Substitutions in a nanobody against a Moraxellaceae PIN domain protein

The target was a PIN domain-containing protein from Moraxellaceae, possibly one domain of it: MYLLDTHIVIWLAQEPQKLNERLKALLLNKSIKVYFSTVNLWEVAIKKALGKADFDIDVKLLYQHLIENWYVQLPVLSRHCLLVQNLPLYHKDPFDKLIIAQTMSENFTLITKDTIIPQYPNLKLF

The starting nanobody, numbered sequentially like the target, was: QVQLQESGGGTVQPGGSLKLSCSAAPEILYLSGIVGWFRQAPGQEREFVAGISRSGARTYYADSVKGRFTISRDNAMNAVYLQMNSVKAEDTAVYYCAAALFSIRPSRAEHYDYWGQGTQVTVSS

Predicted starting complex, target first:
Amino acid sequence: MYLLDTHIVIWLAQEPQKLNERLKALLLNKSIKVYFSTVNLWEVAIKKALGKADFDIDVKLLYQHLIENWYVQLPVLSRHCLLVQNLPLYHKDPFDKLIIAQTMSENFTLITKDTIIPQYPNLKLF
Amino acid sequence: QVQLQESGGGTVQPGGSLKLSCSAAPEILYLSGIVGWFRQAPGQEREFVAGISRSGARTYYADSVKGRFTISRDNAMNAVYLQMNSVKAEDTAVYYCAAALFSIRPSRAEHYDYWGQGTQVTVSS
């Protein structure tokens, strides 16, 4: 089971041509469950509100399309938040930390383009 | 490796009707987030015509075709259709079927991953 990071969600919505063929093949496979986090929606909403020049994603529309395209919502649970306390201090970004904690807590594989992702114990990467 | 195939093109009189079909490998159309129709007339840029979501719950139309064209899908047949009614001379173009993994902007051609070869529609008296 897989969890999208927010960068991938933004690419899906805004720049799908940047997805490589391996990732596209995974996402087209109907036998594979792919989750998005409520943290993804929260981060997108904040980026939209900050008025970044090349960022034009309607979060409500994004949410509706994710659900309609069979992406499964992963809500933030207390166990996810509690696990953040035990993570190494590799990332300063609270969105990334919480997504990593959710990935580890649920034993999912994280889908990300961040090639500098630190060696978190028990973090599976696509 | 994935191919979309359009069919149903041809010559039609002004005011007449024509139905285009798009077929592909079952998984691609079944799993695609949106299927769209685009058209390109000689000397013109390719333009969006219509789009339909995987479930069929959302349909999209260019203003130039609203009320005249209807997009639909039949998941059992793994097909998407474009019903063209009340056709006009300006509808003469090559029509392309396209599929996108995901898109919240169905009119953006760069969001579509897979394209058919196109089928000619000619509106002539």

All structures and changes in binding described here were computed, not measured.

The first design combined p.Leu31Phe in CDR1 with p.Arg58Ile in CDR2. Against the starting nanobody, it was predicted to bind tighter. Phe31 kept leucine's contacts with target Leu28 and Lys30. Arg58 had formed a salt bridge with target Glu68, whereas Ile58 lay against the target's helical Leu61, Gln64 and His65. Binder Ser53 and the Arg54 backbone now hydrogen-bonded to Glu68, perhaps compensating for the lost bridge. Neither substitution could be credited alone, and both entered the current lead.

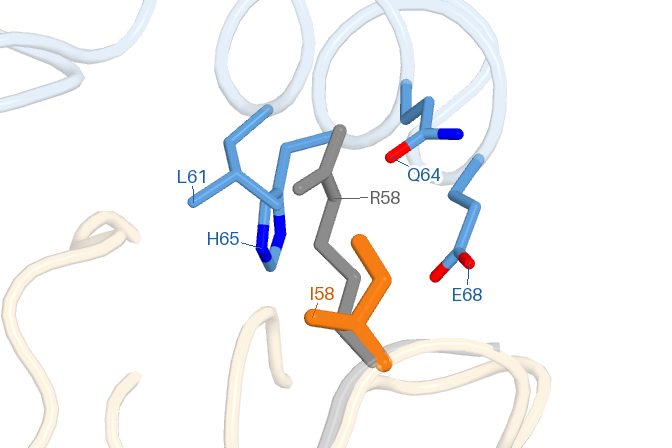
The p.Arg58Ile site near target Leu61, Gln64, His65 and Glu68, with the old binder laid onto the new pose (old side chain gray, new orange, target blue). Here and below, any dashes link polar atoms that lie close in one sampled model; the text goes by what most predictions agree on, which may be fewer bonds.

Next came p.Tyr30Asp in CDR1 with p.Ser103Arg in CDR3. The predicted verdict was much worse binding. Asp30 traded tyrosine's packing on target Trp70 for a salt bridge with target Lys30. Arg103 kept serine's contact with target Pro16 and added a hydrogen bond to the target's Gln14 backbone. Charged groups are costly to strip of water, so these polar gains may not have paid for themselves.

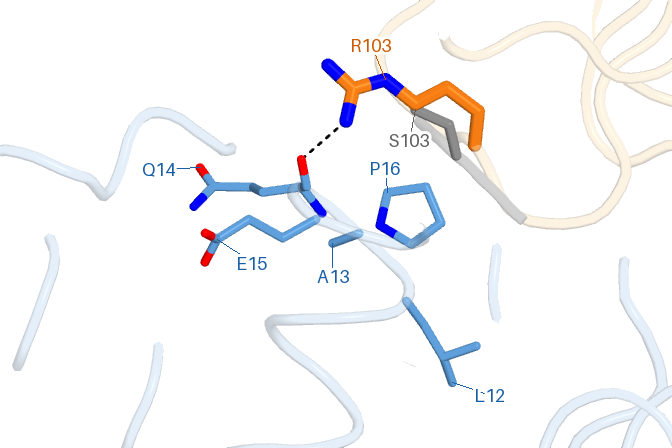
The p.Ser103Arg site near target Gln14 and Pro16.

In CDR2, p.Ser53Arg was tried alone. It sharply lowered predicted affinity. Ser53 had hydrogen-bonded to target Glu68, and the variant could not be placed reliably on the target. Although arginine complements glutamate in charge, it was probably too long for a spot that suited a small hydroxyl.

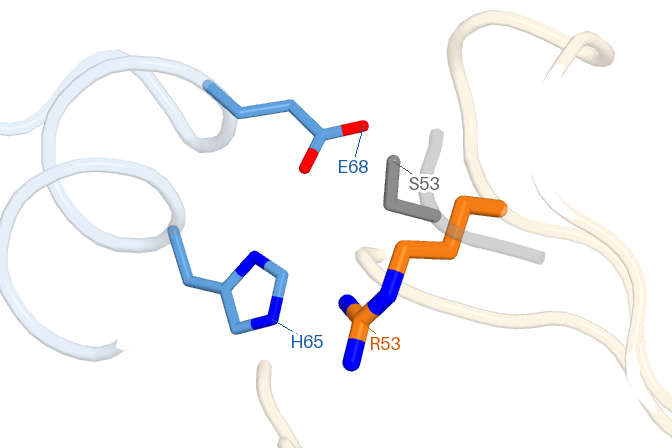
The p.Ser53Arg site near target His65 and Glu68.

Another design paired p.Ser53Arg with p.Tyr60Ile, also in CDR2. Its modelled binding fell far short of the current lead's. Isoleucine could not reproduce Tyr60's hydrogen bond to target His65, and again no trustworthy pose emerged. Since Arg53 alone had done the same, this said little about position 60.

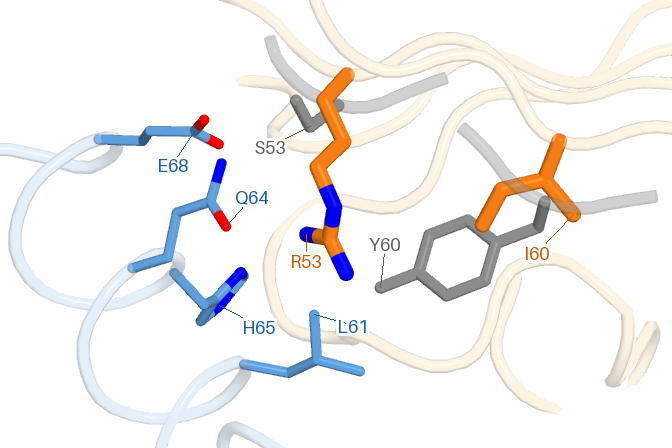
The p.Ser53Arg and p.Tyr60Ile sites near target Leu61, Gln64, His65 and Glu68.

For p.Ile58Ala with p.Arg105Gly in CDR3, the model expected binding to fall steeply. Ile58 had covered target Leu61, Gln64 and His65, while Arg105 had hydrogen-bonded to target Gln14. Shortening both plausibly removed support from two loops at once, but the uncertain pose left the new contacts unknown.

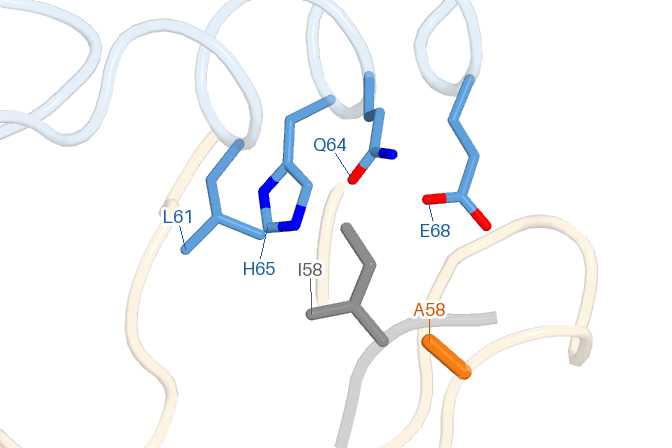
The p.Ile58Ala site near target Leu61, Gln64 and His65.

A design carrying p.Gly33Ser in CDR1 and p.Ser53Thr was predicted to bind about as well as the current lead. Ser33, like glycine, only grazed target His65 and Asn69, and Thr53 lost the hydrogen bond to target Glu68. The binder's residue 103 gained a backbone hydrogen bond with target Leu12, which may have offset that loss. The lead was kept.

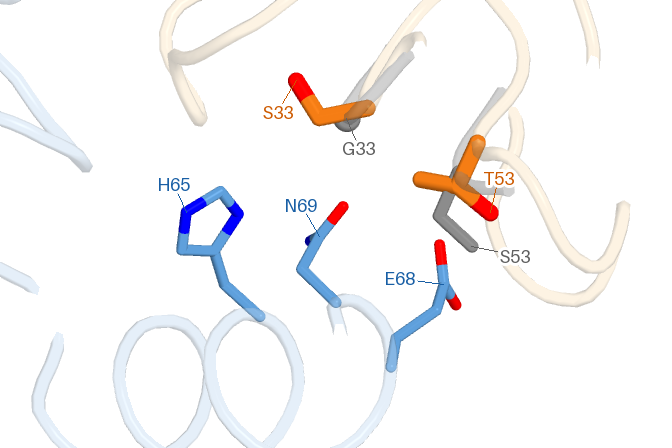
The p.Ser53Thr and p.Gly33Ser sites near target His65, Glu68 and Asn69.

With p.Ser53Gly and p.Phe102Ile in CDR3, the computed verdict was worse binding. Gly53 had no hydroxyl to offer target Glu68. Ile102 met the same target residues as phenylalanine (Leu12, Leu19, Lys24, Leu27 and Leu28), but may have filled this largely hydrophobic patch less well. Binder Ile104 also lost its backbone hydrogen bond with target Ala13.

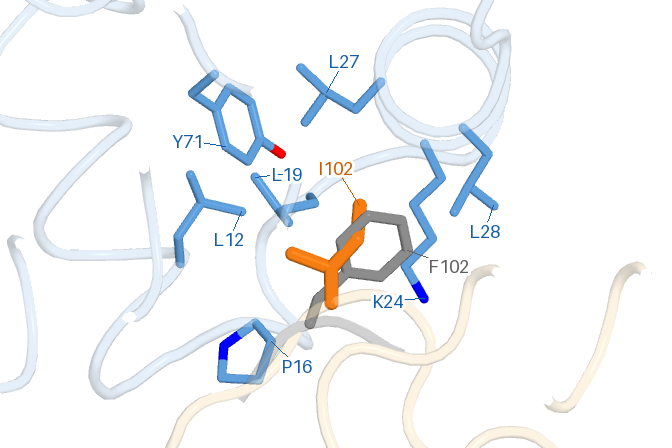
The p.Phe102Ile site near target Leu12, Leu19, Lys24, Leu27 and Leu28.

Within CDR1, p.Phe31Val and p.Gly33Tyr together lowered predicted affinity. Val31 scarcely reached target Leu28 and Lys30, where phenylalanine had rested, and Tyr33 settled on Leu28 instead. The pose shifted, and binder Ser53 and Arg54 lost their hydrogen bonds to target Glu68. A local contact had apparently come at the expense of another loop.

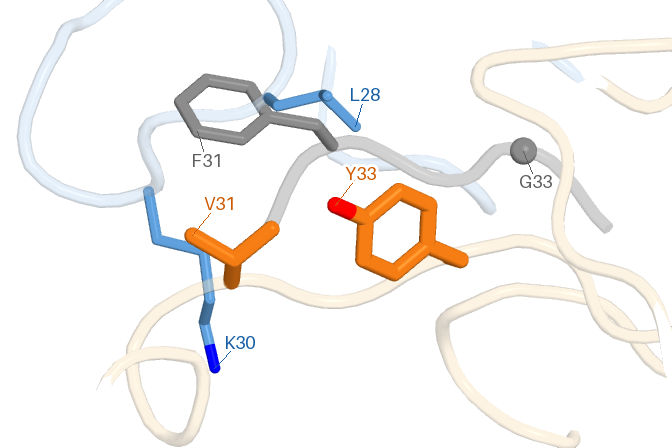
The p.Phe31Val and p.Gly33Tyr sites near target Leu28 and Lys30, with the old binder laid onto the new pose.

The design with p.Tyr30Phe and p.His111Gly in CDR3 underperformed the current lead in predicted binding. Phe30 did not maintain tyrosine's contact with target Trp70. Gly111 gave up histidine's hydrogen bond to the target's Gln14 backbone and most of its contact with Pro16. Binder Arg54 also lost its bonds to target Glu68, so several losses could have contributed.

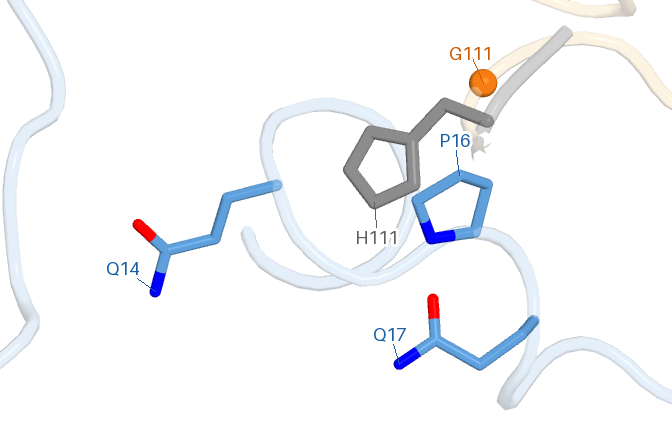
The p.His111Gly site near target Gln14, Pro16 and Gln17.

For p.Gly33Leu alone, the model expected binding to fall. Leucine pressed against target Asn69, which glycine had only brushed, and binder Ser103 gained a hydrogen bond to the target's Ala13 backbone. These gains did not explain the result, though a branched aliphatic group may have fitted poorly beside that polar amide.

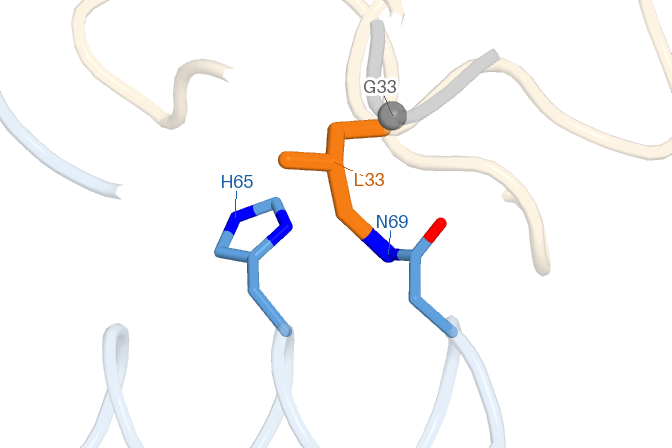
The p.Gly33Leu site near target His65 and Asn69.

Against the current lead, the p.Ser103Gly design was predicted to bind tighter. Serine had touched target Pro16, whereas glycine formed a backbone-to-backbone hydrogen bond with target Leu12. Removing the side chain probably let CDR3 settle closer to that helix, consistent with the earlier poor showing of the Arg103 design. Gly103 was carried forward.

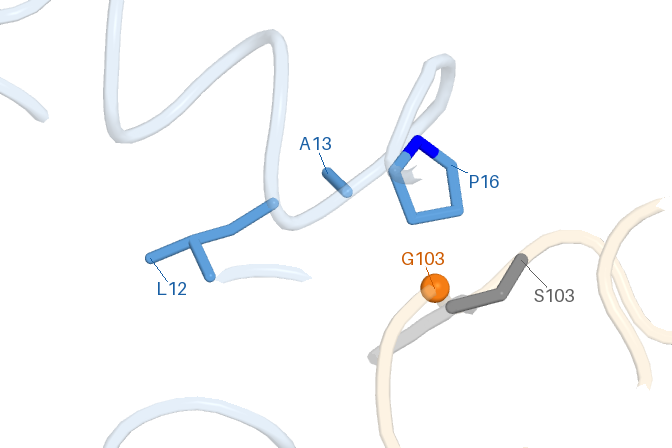
The p.Ser103Gly site near target Leu12, Ala13 and Pro16.

For p.Leu29Phe and p.Phe31Leu in CDR1, the predicted verdict was steady binding. Neither residue at binder position 29 held a lasting contact with the target. Leu31 covered target Leu28 as phenylalanine had, and also reached Lys30, suggesting that an aromatic ring was not required there. The lead stayed unchanged.

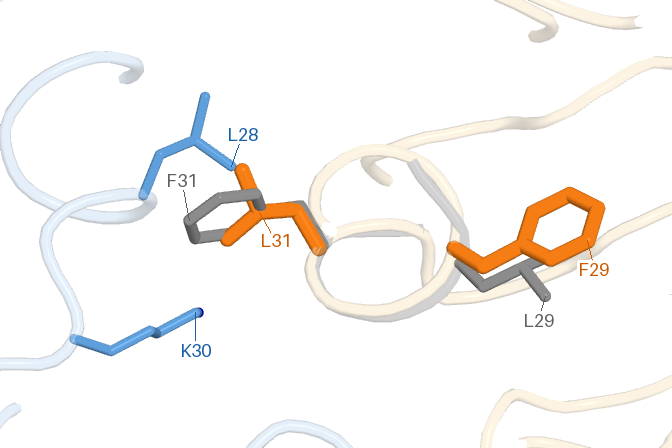
The p.Phe31Leu and p.Leu29Phe sites near target Leu28 and Lys30.

In CDR2, p.Arg54Lys with p.Ile58Tyr reduced computed affinity. Lys54 preserved hydrogen bonds to target Glu68 and Asn69 but lost arginine's packing on Trp70, a ring well suited to a flat guanidinium group. Tyr58 kept target Leu61 but exchanged His65 for Gln64, and binder Ser53 lost its bond to Glu68. Either substitution might have been responsible.

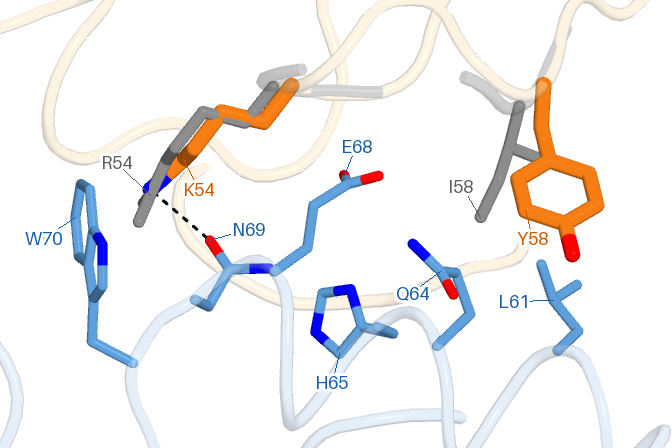
The p.Arg54Lys and p.Ile58Tyr sites near target Leu61, His65, Glu68 and Trp70.

The design with p.Ser32Asn in CDR1 and p.Arg105Lys trailed the current lead in modelled binding. Asn32 made hydrogen bonds to target Asn69 and Tyr71, where serine had made no stable contact. Lys105 retained the salt bridge with target Asp56 and bonded to its backbone, but lost arginine's hydrogen bond to target Gln14. The contacts offered no clear reason for the decline.

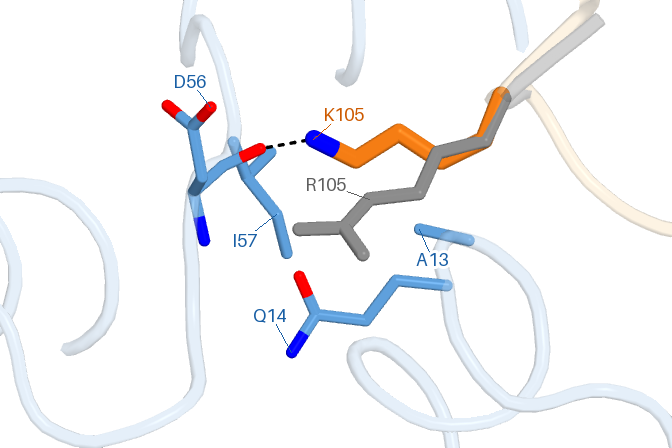
The p.Arg105Lys site near target Gln14 and Asp56.

For p.Ile58Asn with p.Tyr60Ser, the model expected a large fall in binding. Asn58 left target Leu61 and His65, and Ser60 could not replace tyrosine's hydrogen bond to His65. Binder Arg54 also lost bonds to target Glu68 and Asn69. Short polar side chains seemed to loosen CDR2's hold on this helix.

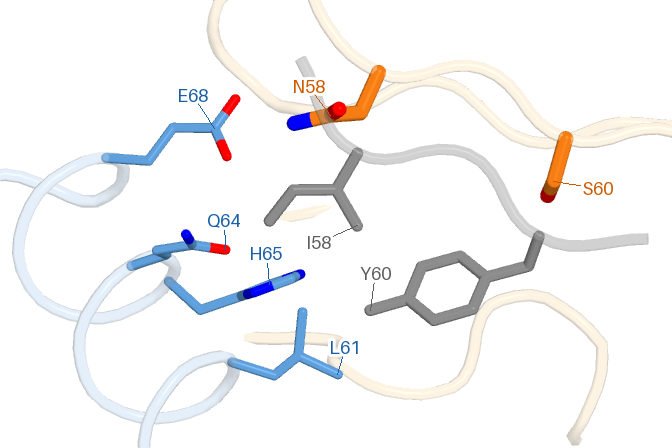
The p.Ile58Asn and p.Tyr60Ser sites near target Leu61, His65 and Glu68.

A design combining p.Ile58His with p.Ile104Asn in CDR3 was predicted to bind far more weakly than the current lead. Ile104 had nestled among target Ala13, Ile57, Leu62 and His65, while Ile58 covered Leu61 and His65. No dependable pose was found, possibly because both replacements brought polar groups to largely nonpolar surfaces.

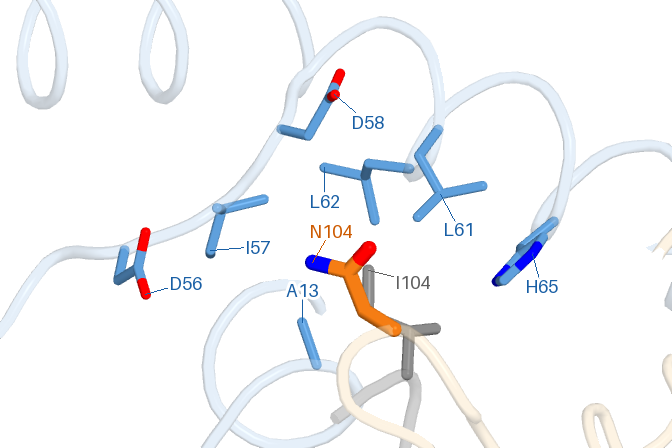
The p.Ile104Asn site near target Ala13, Ile57, Leu62 and His65.

For p.Gly33Phe with p.Ile104Tyr, the predicted verdict was improved binding. Where glycine had hardly met the target, Phe33 lay against its Leu12, His65, Asn69 and Tyr71. Tyr104 kept the backbone bond with target Ala13, traded target Ile57 for Leu61, and added a hydrogen bond to target Gln14. Binder Arg105 lost its salt bridge with target Asp56. The flat ring at 33 may have reached surface that leucine had missed, without the shift seen in the Tyr33 design. Both substitutions joined the current lead.

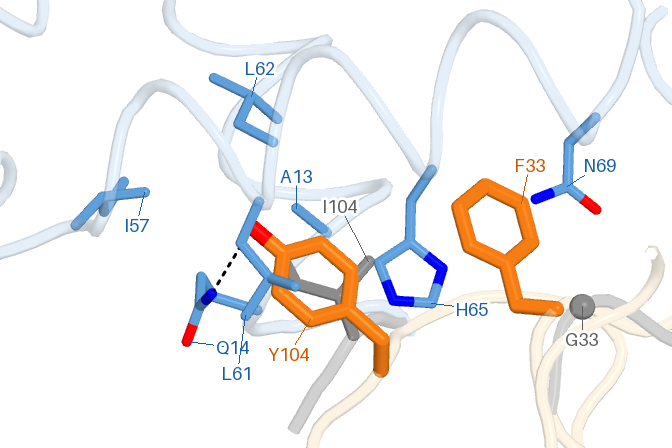
The p.Ile104Tyr and p.Gly33Phe sites near target Ala13, Gln14, Leu61, Leu62, His65 and Asn69.

Together, p.Phe31Ala and p.Tyr104Thr left predicted affinity about unchanged. Ala31 only skimmed target Leu28. Thr104 lost contact with target Leu61, Leu62 and Gln14, but stayed on His65 and Ala13 and added a hydrogen bond to the Ala13 backbone. Neither ring seemed essential, hinting that Phe33 mattered in the preceding gain, though it was never tested alone. The lead was retained.

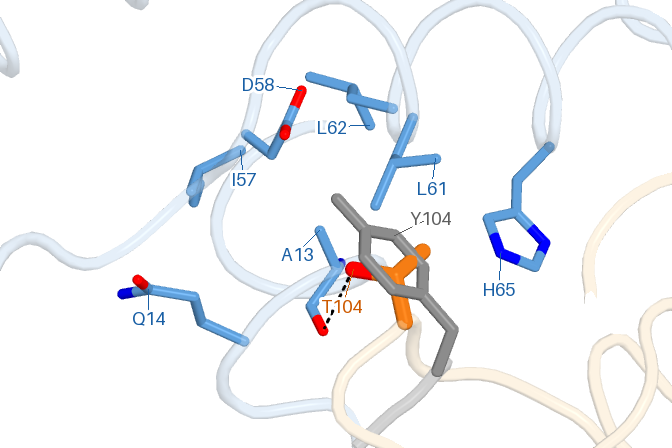
The p.Tyr104Thr site near target Ala13, Gln14, Leu61, Leu62 and His65.

The best design carried p.Leu31Phe, p.Gly33Phe, p.Arg58Ile, p.Ser103Gly and p.Ile104Tyr. It had a confidently modelled interface and was predicted to bind far better than the starting nanobody: QVQLQESGGGTVQPGGSLKLSCSAAPEILYFSFIVGWFRQAPGQEREFVAGISRSGAITYYADSVKGRFTISRDNAMNAVYLQMNSVKAEDTAVYYCAAALFGYRPSRAEHYDYWGQGTQVTVSS

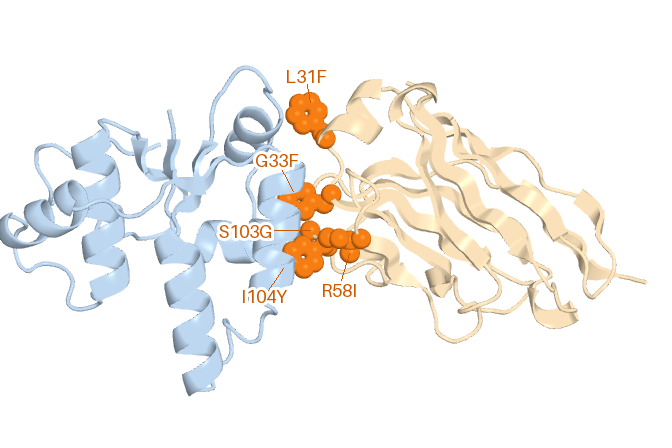
The final complex, with the target pale blue, the binder pale orange and side chains differing from the start as orange spheres.

The predictions favored hydrophobic cover of the target's helices: binder Phe102 on the leucine-rich patch around target Leu27, Phe33 between target Leu12 and Tyr71, and Ile58 on target Leu61 and His65. They favored glycine at binder position 103, whose backbone bonded to target Leu12, followed by a residue at 104 that held target Ala13 and His65, as tyrosine and threonine both did. Position 31 was comparatively tolerant.

Around this core, they favored keeping binder Ser53, Arg54 and Ser55 at target Glu68, Tyr60 at His65, Tyr30 at Trp70, Arg105 at Gln14 and His111 at Pro16, although most of that evidence came from paired substitutions and Ser55 was never varied. The clearest choices to avoid were Arg53 and Leu33. Designs with charged replacements at 30 and 103, or with small or polar residues at 58, also fared poorly, and added hydrogen bonds or salt bridges did not by themselves ensure tighter predicted binding.